# Mutating an antibody Fv against a sigma-70 region 4 protein

The target is an RNA polymerase sigma-70 region 4 domain-containing protein from unclassified Bacillota.

Target sequence: MEIKRAVELLRGLADGVDPMTGRPLPDESVYNRPEIIRALHCVLRALQERADGAAATNAGRSWSAEEEARLLQEYGAGLTTETIARRHGRSIGAIETRLSELGQRDQIQFSMR

Starting Fv, numbered sequentially along each chain: VH: QVQLVQSGAEVKKPGASVKVSCKASGYTFTNYLMHWVRQAPGQGLEWIGKIAPKTGNTHFNQKFEDRATLTVDRSTSTVYMELSSLRSEDTAVYYCAKDNIFYLDYWGQGTTVTVSS VL: DIQMTQSPSSLSASVGDRVTITCRTSGNVGGFLAWYQQKPGKAPKLLIYNANRLHDAVPSRFSGSGSGTDYTLTISSLQPEDFATYYCQHLLSDTATFGGGTKVEIK

Predicted starting complex, target first:
């Protein structure tokens, strides 16, 4: 499922609407409970914040070998993932995910030696 | 084979300082962060802090910020942890541990530090 | 700062039992959670990283699961060498936080 479609569905639910029919959700629906509504808005806000950060600079760009080498050097230098994210113009989540993937690659190389 | 070898046991009086070494081998020393963790007798694991061997940059648990110092000697692939103003509560086994990007994959054998009158 | 709550703090079990240990975090750790085994007088050993990835040479009877704030270590059939203390650990936001530990003892 494309992220754009998933956001449309969740936004309907957060607004108290069945996104498939366009009808209001019943008052006793689990999606009308305050904690569920807060959870839906929390997720939608987080997705919007990531989209805004990604659109600012290097959003959606693939990882070159040069950028990956810089990323590993910055982590090994003791920079925070927040600082690294700012330098790369990427989200903190993108930095964390890519670092984890590169760490696994290094572990495979050591075990093969 | 990754190996972290720590200095021997220490007995100290309250108010003194202790310096524990951790010599690394079997990997590119400056590519990975080094952490320090302690364990008091019968207690759980407590994180002290970390150092980047590449730069000397450090980050600490707030509890230890004013008493702990981490340093590195890149020429010998050795990190050092110094704890000052020792109290009996600092009696513990102190471990160094290698960071492999968000987890600690190799640990030193531990160094027992005993603080008693 | 992320707080880590392990449960139970201890348990007694027999060889062959299925053992489940939980770790709850005060905030979402994004699956960046590790599990360690420690035997008396020994350094901890890494079992699982990134919530569900087995470290090299770890027996397949160990598994990890979970996401967000709730994580589980499972031993499918307890062996004599598995009687130890188990710690969860989170390492992000430039700090490392350990759970309080779960001691697994012989019944």
């Amino acid at each position: 499922m494309e992220i754009k479609r998933a956001v449309e569905l969740l936004r309907g639910l957060a607004d108290g609407v069945d996104p498939m029919t366009g009808r209001p959700l019943p008052d006793e629906s689990v999606y009308n409970r305050p904690e569920i509504i807060r959870a839906l808005h929390c997720v939608l806000r987080a997705l919007q914040e990531r989209a805004d950060g990604a659109a600012a600079t290097n959003a959606g760009r693939s990882w070159s070998a040069e950028e990956e080498a810089r990323l590993l050097q910055e982590y090994g230098a003791g920079l925070t993932t927040e600082t690294i994210a700012r330098r790369h113009g990427r989200s903190i989540g993108a930095i964390e995910t890519r670092l984890s993937e590169l760490g696994q690659r290094d572990q495979i190389q050591f075990s093969m030696r | 084979q990754v190996q972290l070898v720590q200095s021997g046991a220490e007995v100290k009086k309250p108010g003194a300082s202790v310096k524990v070494s951790c010599k690394a081998s079997g990997y590119t020393f400056t590519n990975y962060l080094m952490h320090w963790v302690r364990q008091a007798p019968g207690q759980g694991l407590e994180w002290i802090g970390k150092i980047a061997p590449k730069t000397g940059n450090t980050h600490f648990n707030q509890k230890f910020e004013d008493r702990a110092t981490l340093t590195v000697d890149r020429s010998t692939s050795t990190v050092y942890m110094e704890l000052s103003s020792l109290r009996s509560e600092d009696t513990a086994v102190y471990y160094c541990a290698k960071d492999n990007i968000f987890y600690l994959d190799y640990w030193g054998q531990g160094t027992t530090v005993t603080v008693s009158s | 700062d992320i707080q880590m709550t392990q449960s139970p703090s201890s348990l007694s079990a027999s060889v062959g039992d299925r053992v489940t240990i939980t770790c709850r975090t005060s905030g979402n750790v994004g699956g960046f959670l590790a599990w360690y085994q420690q035997k008396p007088g020994k350094a901890p050993k890494l079992l699982i990283y990134n919530a569900n990835r087995l470290h090299d040479a770890v027996p397949s009877r160990f598994s990890g699961s979970g996401s967000g704030t709730d994580y589980t270590l499972t031993i499918s059939s307890l062996q004599p060498e598995d009687f130890a203390t188990y710690y969860c650990q989170h390492l992000l936001s430039d700090t490392a936080t350990f759970g309080g530990g779960t001691k697994v003892e012989i019944k």

All structures and binding changes here are computed predictions, not laboratory measurements.

## Heavy-chain N57S

The verdict on heavy-chain N57S is a predicted binder about equal to the starting design, our baseline. In CDR-H2, the asparagine hydrogen-bonds to the backbone of target A77, whereas the shorter serine only grazes A77 and G78. That bond appears dispensable. The baseline keeps asparagine.

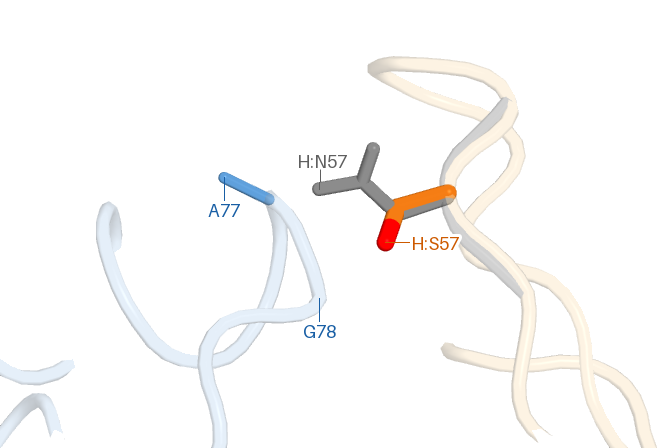
Heavy-chain N57S, with the old side chain gray, the new one orange, and target A77 and G78 blue. Throughout, dashed lines are the polar contacts of just the one model drawn; the text goes by what most predictions agree on, which may be fewer bonds.

## Heavy-chain I101D

On this prediction, heavy-chain I101D would make binding much weaker. The CDR-H3 isoleucine rests against target Y75 and L99, and with aspartate there is no reliably placed complex. Burying a charge against these hydrophobic side chains is probably costly, and isoleucine stays.

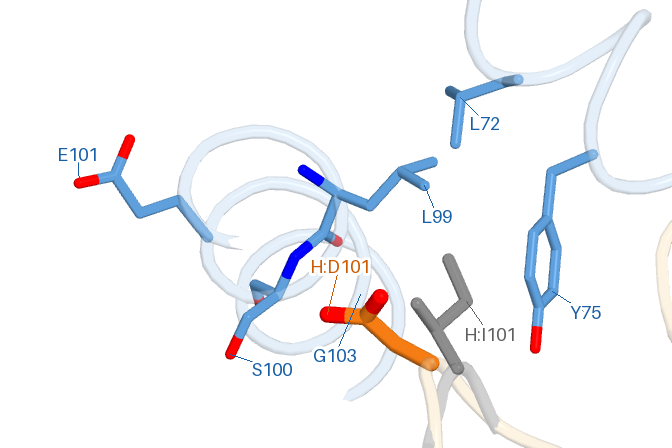
Heavy-chain I101D with target residues including Y75 and L99.

## Heavy-chain A52N and K54R, light-chain R53W

When heavy-chain A52N and K54R and light-chain R53W enter the baseline, predicted binding is greatly weakened. Heavy-chain A52 and K54 normally cover target A77, the lysine also reaching G76, while light-chain R53 hydrogen-bonds to target Q104. The mutant's pose is uncertain. Crowding or a lost hydrogen bond could contribute, and all three mutations are dropped.

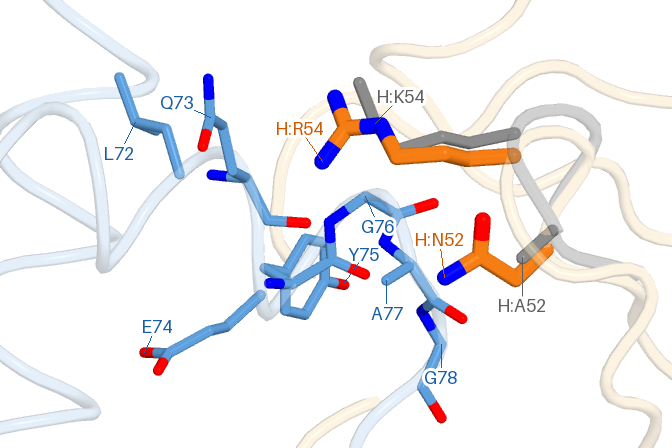
Heavy-chain K54R and A52N beside target L72 through G78.

## Heavy-chain A52R and F102V, light-chain D94K

Heavy-chain A52R and F102V with light-chain D94K likely make a far poorer binder than the baseline, with no dependable pose predicted. Originally, the alanine meets target A77, the phenylalanine spans target Y75, E96 and L99, and the aspartate lies against target T80. Added bulk, a missing ring and a reversed charge are all plausible causes. None is kept.

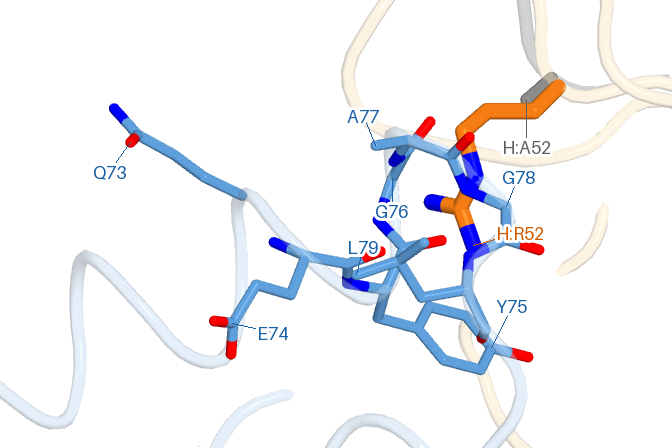
Heavy-chain A52R beside target Q73 through L79.

## Heavy-chain Y32R, A52I and N100P

Heavy-chain Y32R, A52I and N100P are flagged for a large predicted affinity loss. In the baseline, the tyrosine contacts target F110, the alanine contacts target A77, and the asparagine skims target G103 and Q107. The mutant cannot be placed with confidence. Lost aromatic packing, crowding, or a proline-constrained CDR-H3 might each be responsible, and the baseline stands.

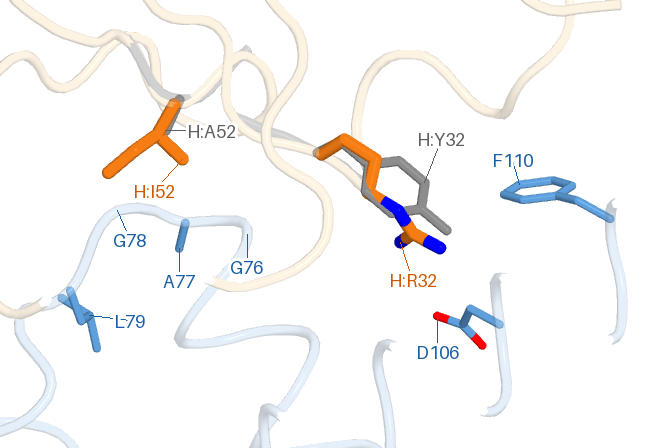
Heavy-chain Y32R and A52I with target residues including A77 and F110.

## Light-chain N50D

With light-chain N50D introduced, computed affinity falls sharply. The CDR-L2 asparagine hydrogen-bonds to target S100, and the mutant has no convincing pose. Aspartate is nearly the same size, which points to the added charge or the missing amide donor. Asparagine remains.

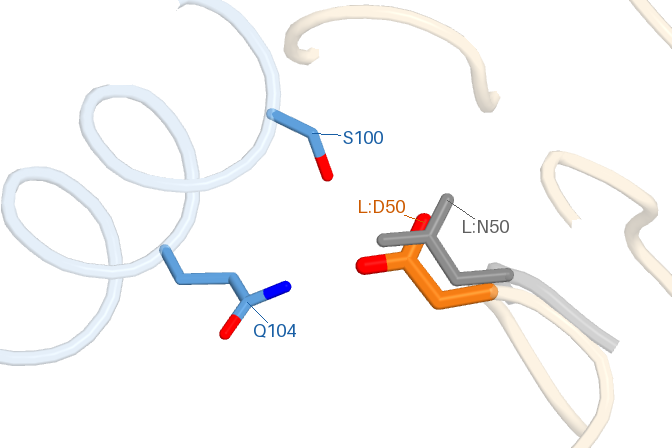
Light-chain N50D with target S100 and Q104.

## Heavy-chain I101W

For heavy-chain I101W, the predicted verdict is an impaired binder. The isoleucine's fit against target Y75 and L99 gives way to an uncertain pose. The loss is smaller than with aspartate, suggesting that tryptophan supplies hydrophobicity but has an unsuitable size or shape. Isoleucine is retained.

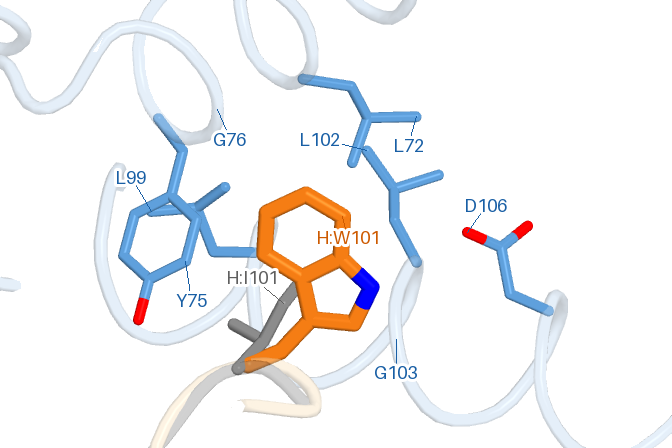
Heavy-chain I101W with target residues including Y75, L99 and L102.

## Heavy-chain L33G

As modelled, heavy-chain L33G would weaken binding. This CDR-H1 leucine sits against target Y75 and G76, and without it the Fv has no well-defined placement. Glycine presumably gives up that packing and may loosen the loop, so leucine stays.

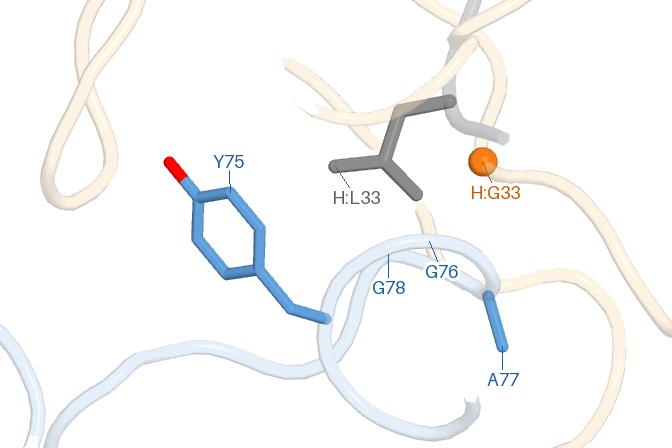
Heavy-chain L33G beside target Y75 through G78.

## Heavy-chain N57Y, H59L and D99Y

When heavy-chain N57Y, H59L and D99Y are introduced, expected binding is severely weakened. They replace the asparagine bonded to target A77's backbone, a histidine brushing target G78 and T80, and the aspartate that packs and hydrogen-bonds with target Y75. No trustworthy pose emerges. The new rings may be too bulky, but the effects cannot be separated, and the set is discarded.

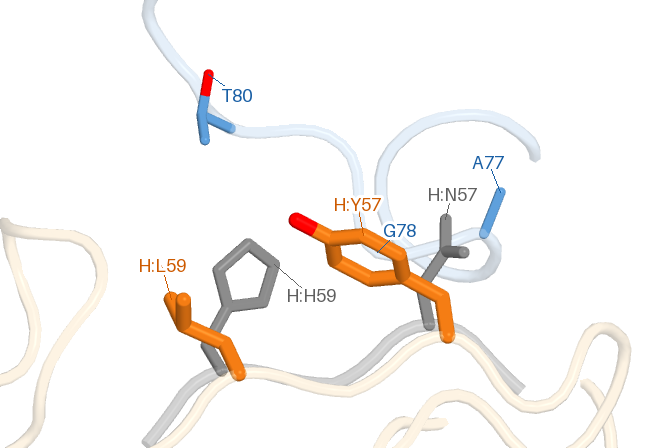
Heavy-chain N57Y and H59L with target A77, G78 and T80.

## Light-chain A96S

Light-chain A96S is predicted to give a better binder than the baseline. Neither side chain at this CDR-L3 position contacts the target consistently. The pose shifts, however: heavy-chain H59 gains a hydrogen bond to target G78's backbone, and heavy-chain F102 leaves target Y75. The benefit seems indirect, and the contacts do not establish its cause. Serine joins the baseline.

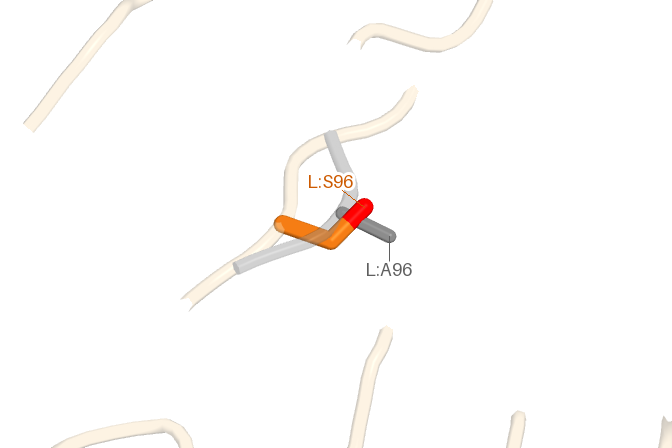
Light-chain A96S, with no target residue near enough to draw.

## Heavy-chain T55F and D99M, light-chain L92F

The prediction flags heavy-chain T55F and D99M with light-chain L92F for a major affinity loss. The new heavy-chain side chains cannot reproduce the threonine's hydrogen bond to target A77's backbone or the aspartate's to target Y75. The light-chain leucine against target E96 also becomes bulkier. With the pose unresolved, any of these could matter, and none is carried forward.

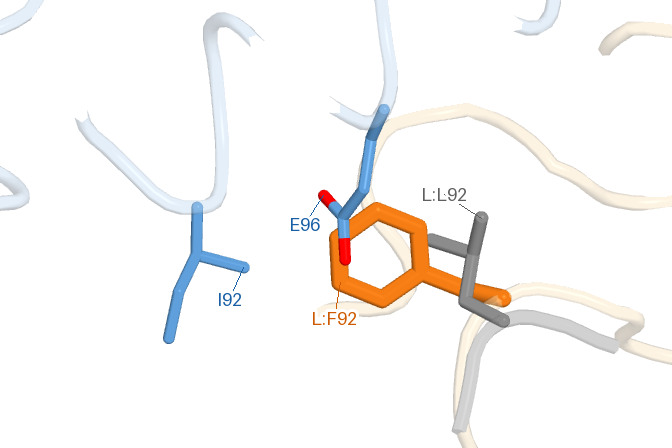
Light-chain L92F with target I92 and E96.

## Heavy-chain N100K

With heavy-chain N100K in place, predicted affinity rises. The asparagine only brushes target Y75, G103 and Q107, while lysine hydrogen-bonds to the backbone of target G103. That residue lies near a helix end, where exposed carbonyls plausibly suit a long, positively charged donor. Heavy-chain H59 loses its bond to target G78, but lysine enters the baseline.

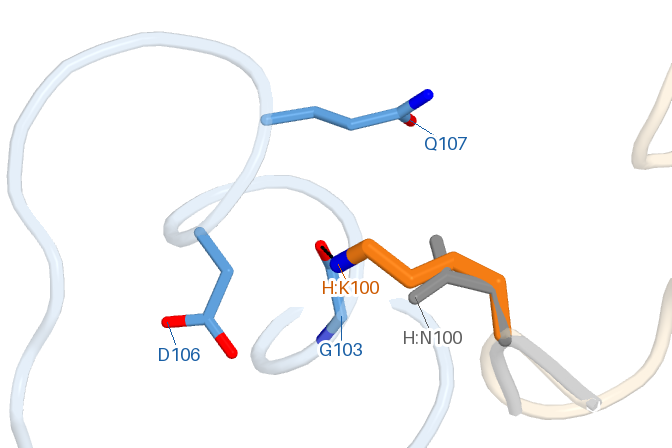
Heavy-chain N100K with target G103, D106 and Q107.

## Light-chain G30N

The computed verdict on light-chain G30N is a roughly equivalent binder. Neither residue at this CDR-L1 site engages the target steadily. Heavy-chain K100 loses its bond to target G103 without evident cost, so that bond may not fully explain the lysine's benefit. Glycine stays.

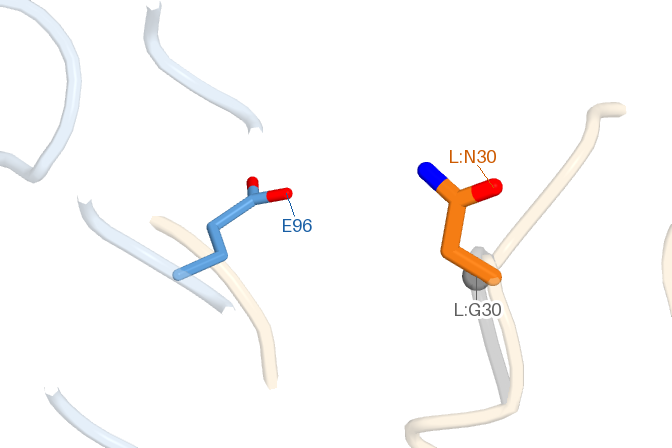
Light-chain G30N with target E96.

## Heavy-chain Y103R

By this calculation, heavy-chain Y103R would make binding weaker. The tyrosine has no persistent target contact, while arginine hydrogen-bonds to the backbone of target G103. Meanwhile, heavy-chain K100 loses its bond to that residue, and heavy-chain F102 comes away from target T81. The two cations may compete for one site. The baseline keeps tyrosine.

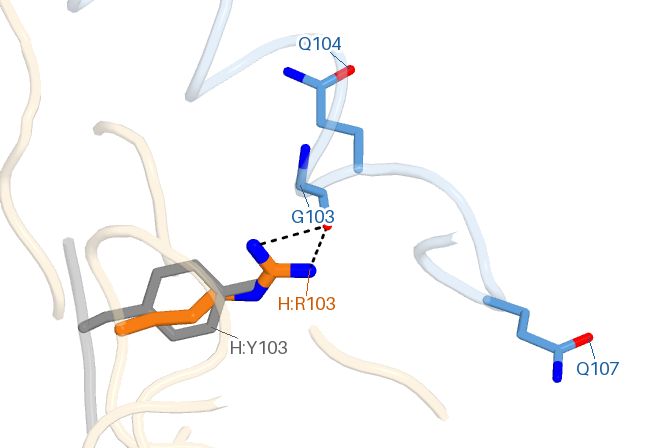
Heavy-chain Y103R with target G103, Q104 and Q107.

## Heavy-chain L33Q

When heavy-chain L33Q goes into the baseline, modelled binding is weakened. Glutamine still lies against target Y75 and adds a hydrogen bond to its backbone, but no longer covers target G76. Heavy-chain F102 also loses target T81, and light-chain D94 loses target T80. Taken with the glycine result, this suggests that hydrophobic filling matters more here than an extra bond. Leucine remains.

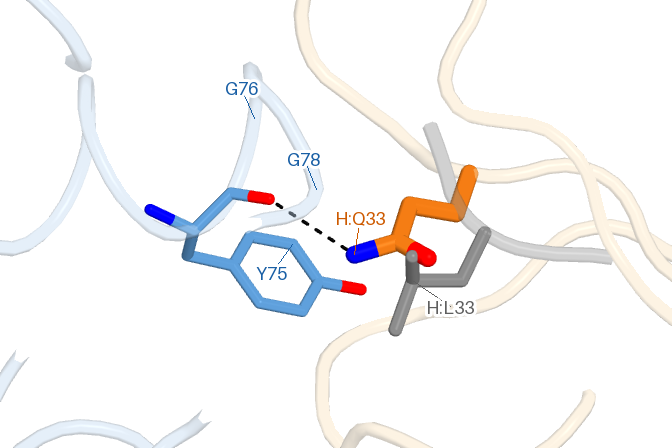
Heavy-chain L33Q with target Y75, G76 and G78.

## Heavy-chain N57I, D99E and F102L

Heavy-chain N57I, D99E and F102L together are expected to give a better binder than the baseline. Isoleucine settles against target G78, which the asparagine by now only grazes. Glutamate preserves the aspartate's hydrogen bond to target Y75 and adds packing there. Leucine retains only target S100 from the phenylalanine's spread across Y75, T81, E96, L99 and S100.

Elsewhere, heavy-chain Y32 gains contact with target F110, heavy-chain I101 reaches target L102, and heavy-chain H59 bonds to target G78's backbone again. The loops may seat better overall, though no single mutation can take the credit. All three are kept.

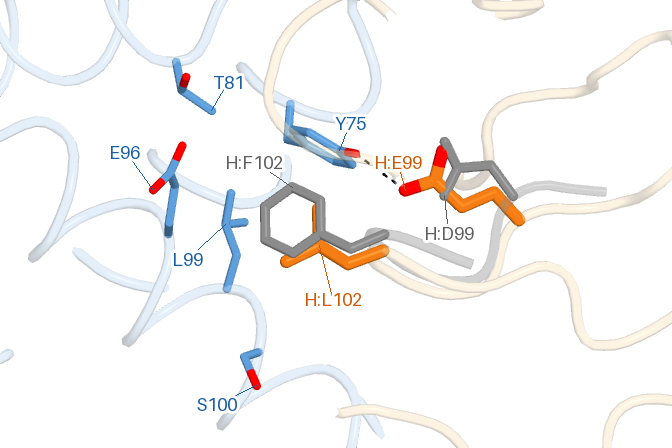
Heavy-chain F102L and D99E with target Y75, T81, E96, L99 and S100.

## The resulting design and what the target favors

The best design carries light-chain A96S and heavy-chain N57I, D99E, N100K and F102L. It has a confidently modelled interface and is predicted to bind far better than the starting Fv.

Final sequence: VH: QVQLVQSGAEVKKPGASVKVSCKASGYTFTNYLMHWVRQAPGQGLEWIGKIAPKTGITHFNQKFEDRATLTVDRSTSTVYMELSSLRSEDTAVYYCAKEKILYLDYWGQGTTVTVSS VL: DIQMTQSPSSLSASVGDRVTITCRTSGNVGGFLAWYQQKPGKAPKLLIYNANRLHDAVPSRFSGSGSGTDYTLTISSLQPEDFATYYCQHLLSDTSTFGGGTKVEIK

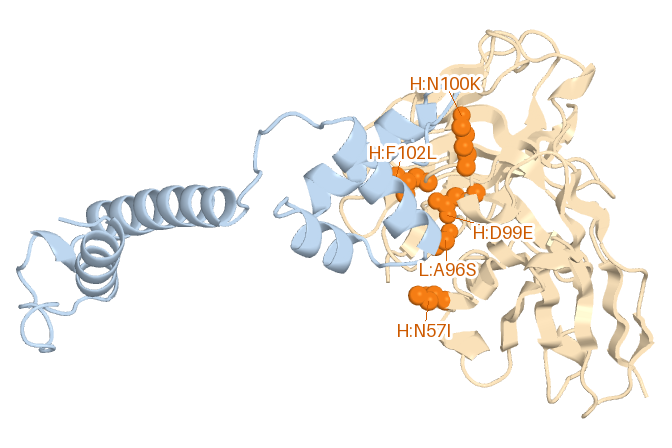
The whole final complex, with the target pale blue, the binder pale orange, and side chains that differ from the start as orange spheres.

The predictions favor medium-sized hydrophobic side chains at heavy-chain 33, against target Y75 and G76, and heavy-chain 101, which ends up against target L99, L102 and G103. Around target A77 and G78, heavy-chain A52 and I57 provide packing, while heavy-chain T55 and H59 bond to the backbone. A small residue at heavy-chain 52 and a carboxylate at heavy-chain 99, facing target Y75, look preferable, although both positions change only in combinations.

Along target S100 to R105, the predictions favor hydrogen-bond donors. Light-chain N50 meets target S100, light-chain R53 meets target Q104, and heavy-chain K100 reaches the backbone of target G103 and R105. In the final model, heavy-chain Y103 also bonds to target G103's backbone. Aromatic packing comes from heavy-chain Y32 on target F110 and light-chain F32 on target E96, T97 and S100. Serine is favored at light-chain 96 despite making no steady contact.

The predictions argue against acids at heavy-chain 101 or light-chain 50, tryptophan at heavy-chain 101, glycine or glutamine at heavy-chain 33, and arginine at heavy-chain 103 alongside K100. They do not reliably reward a new hydrogen bond when existing packing is lost with it.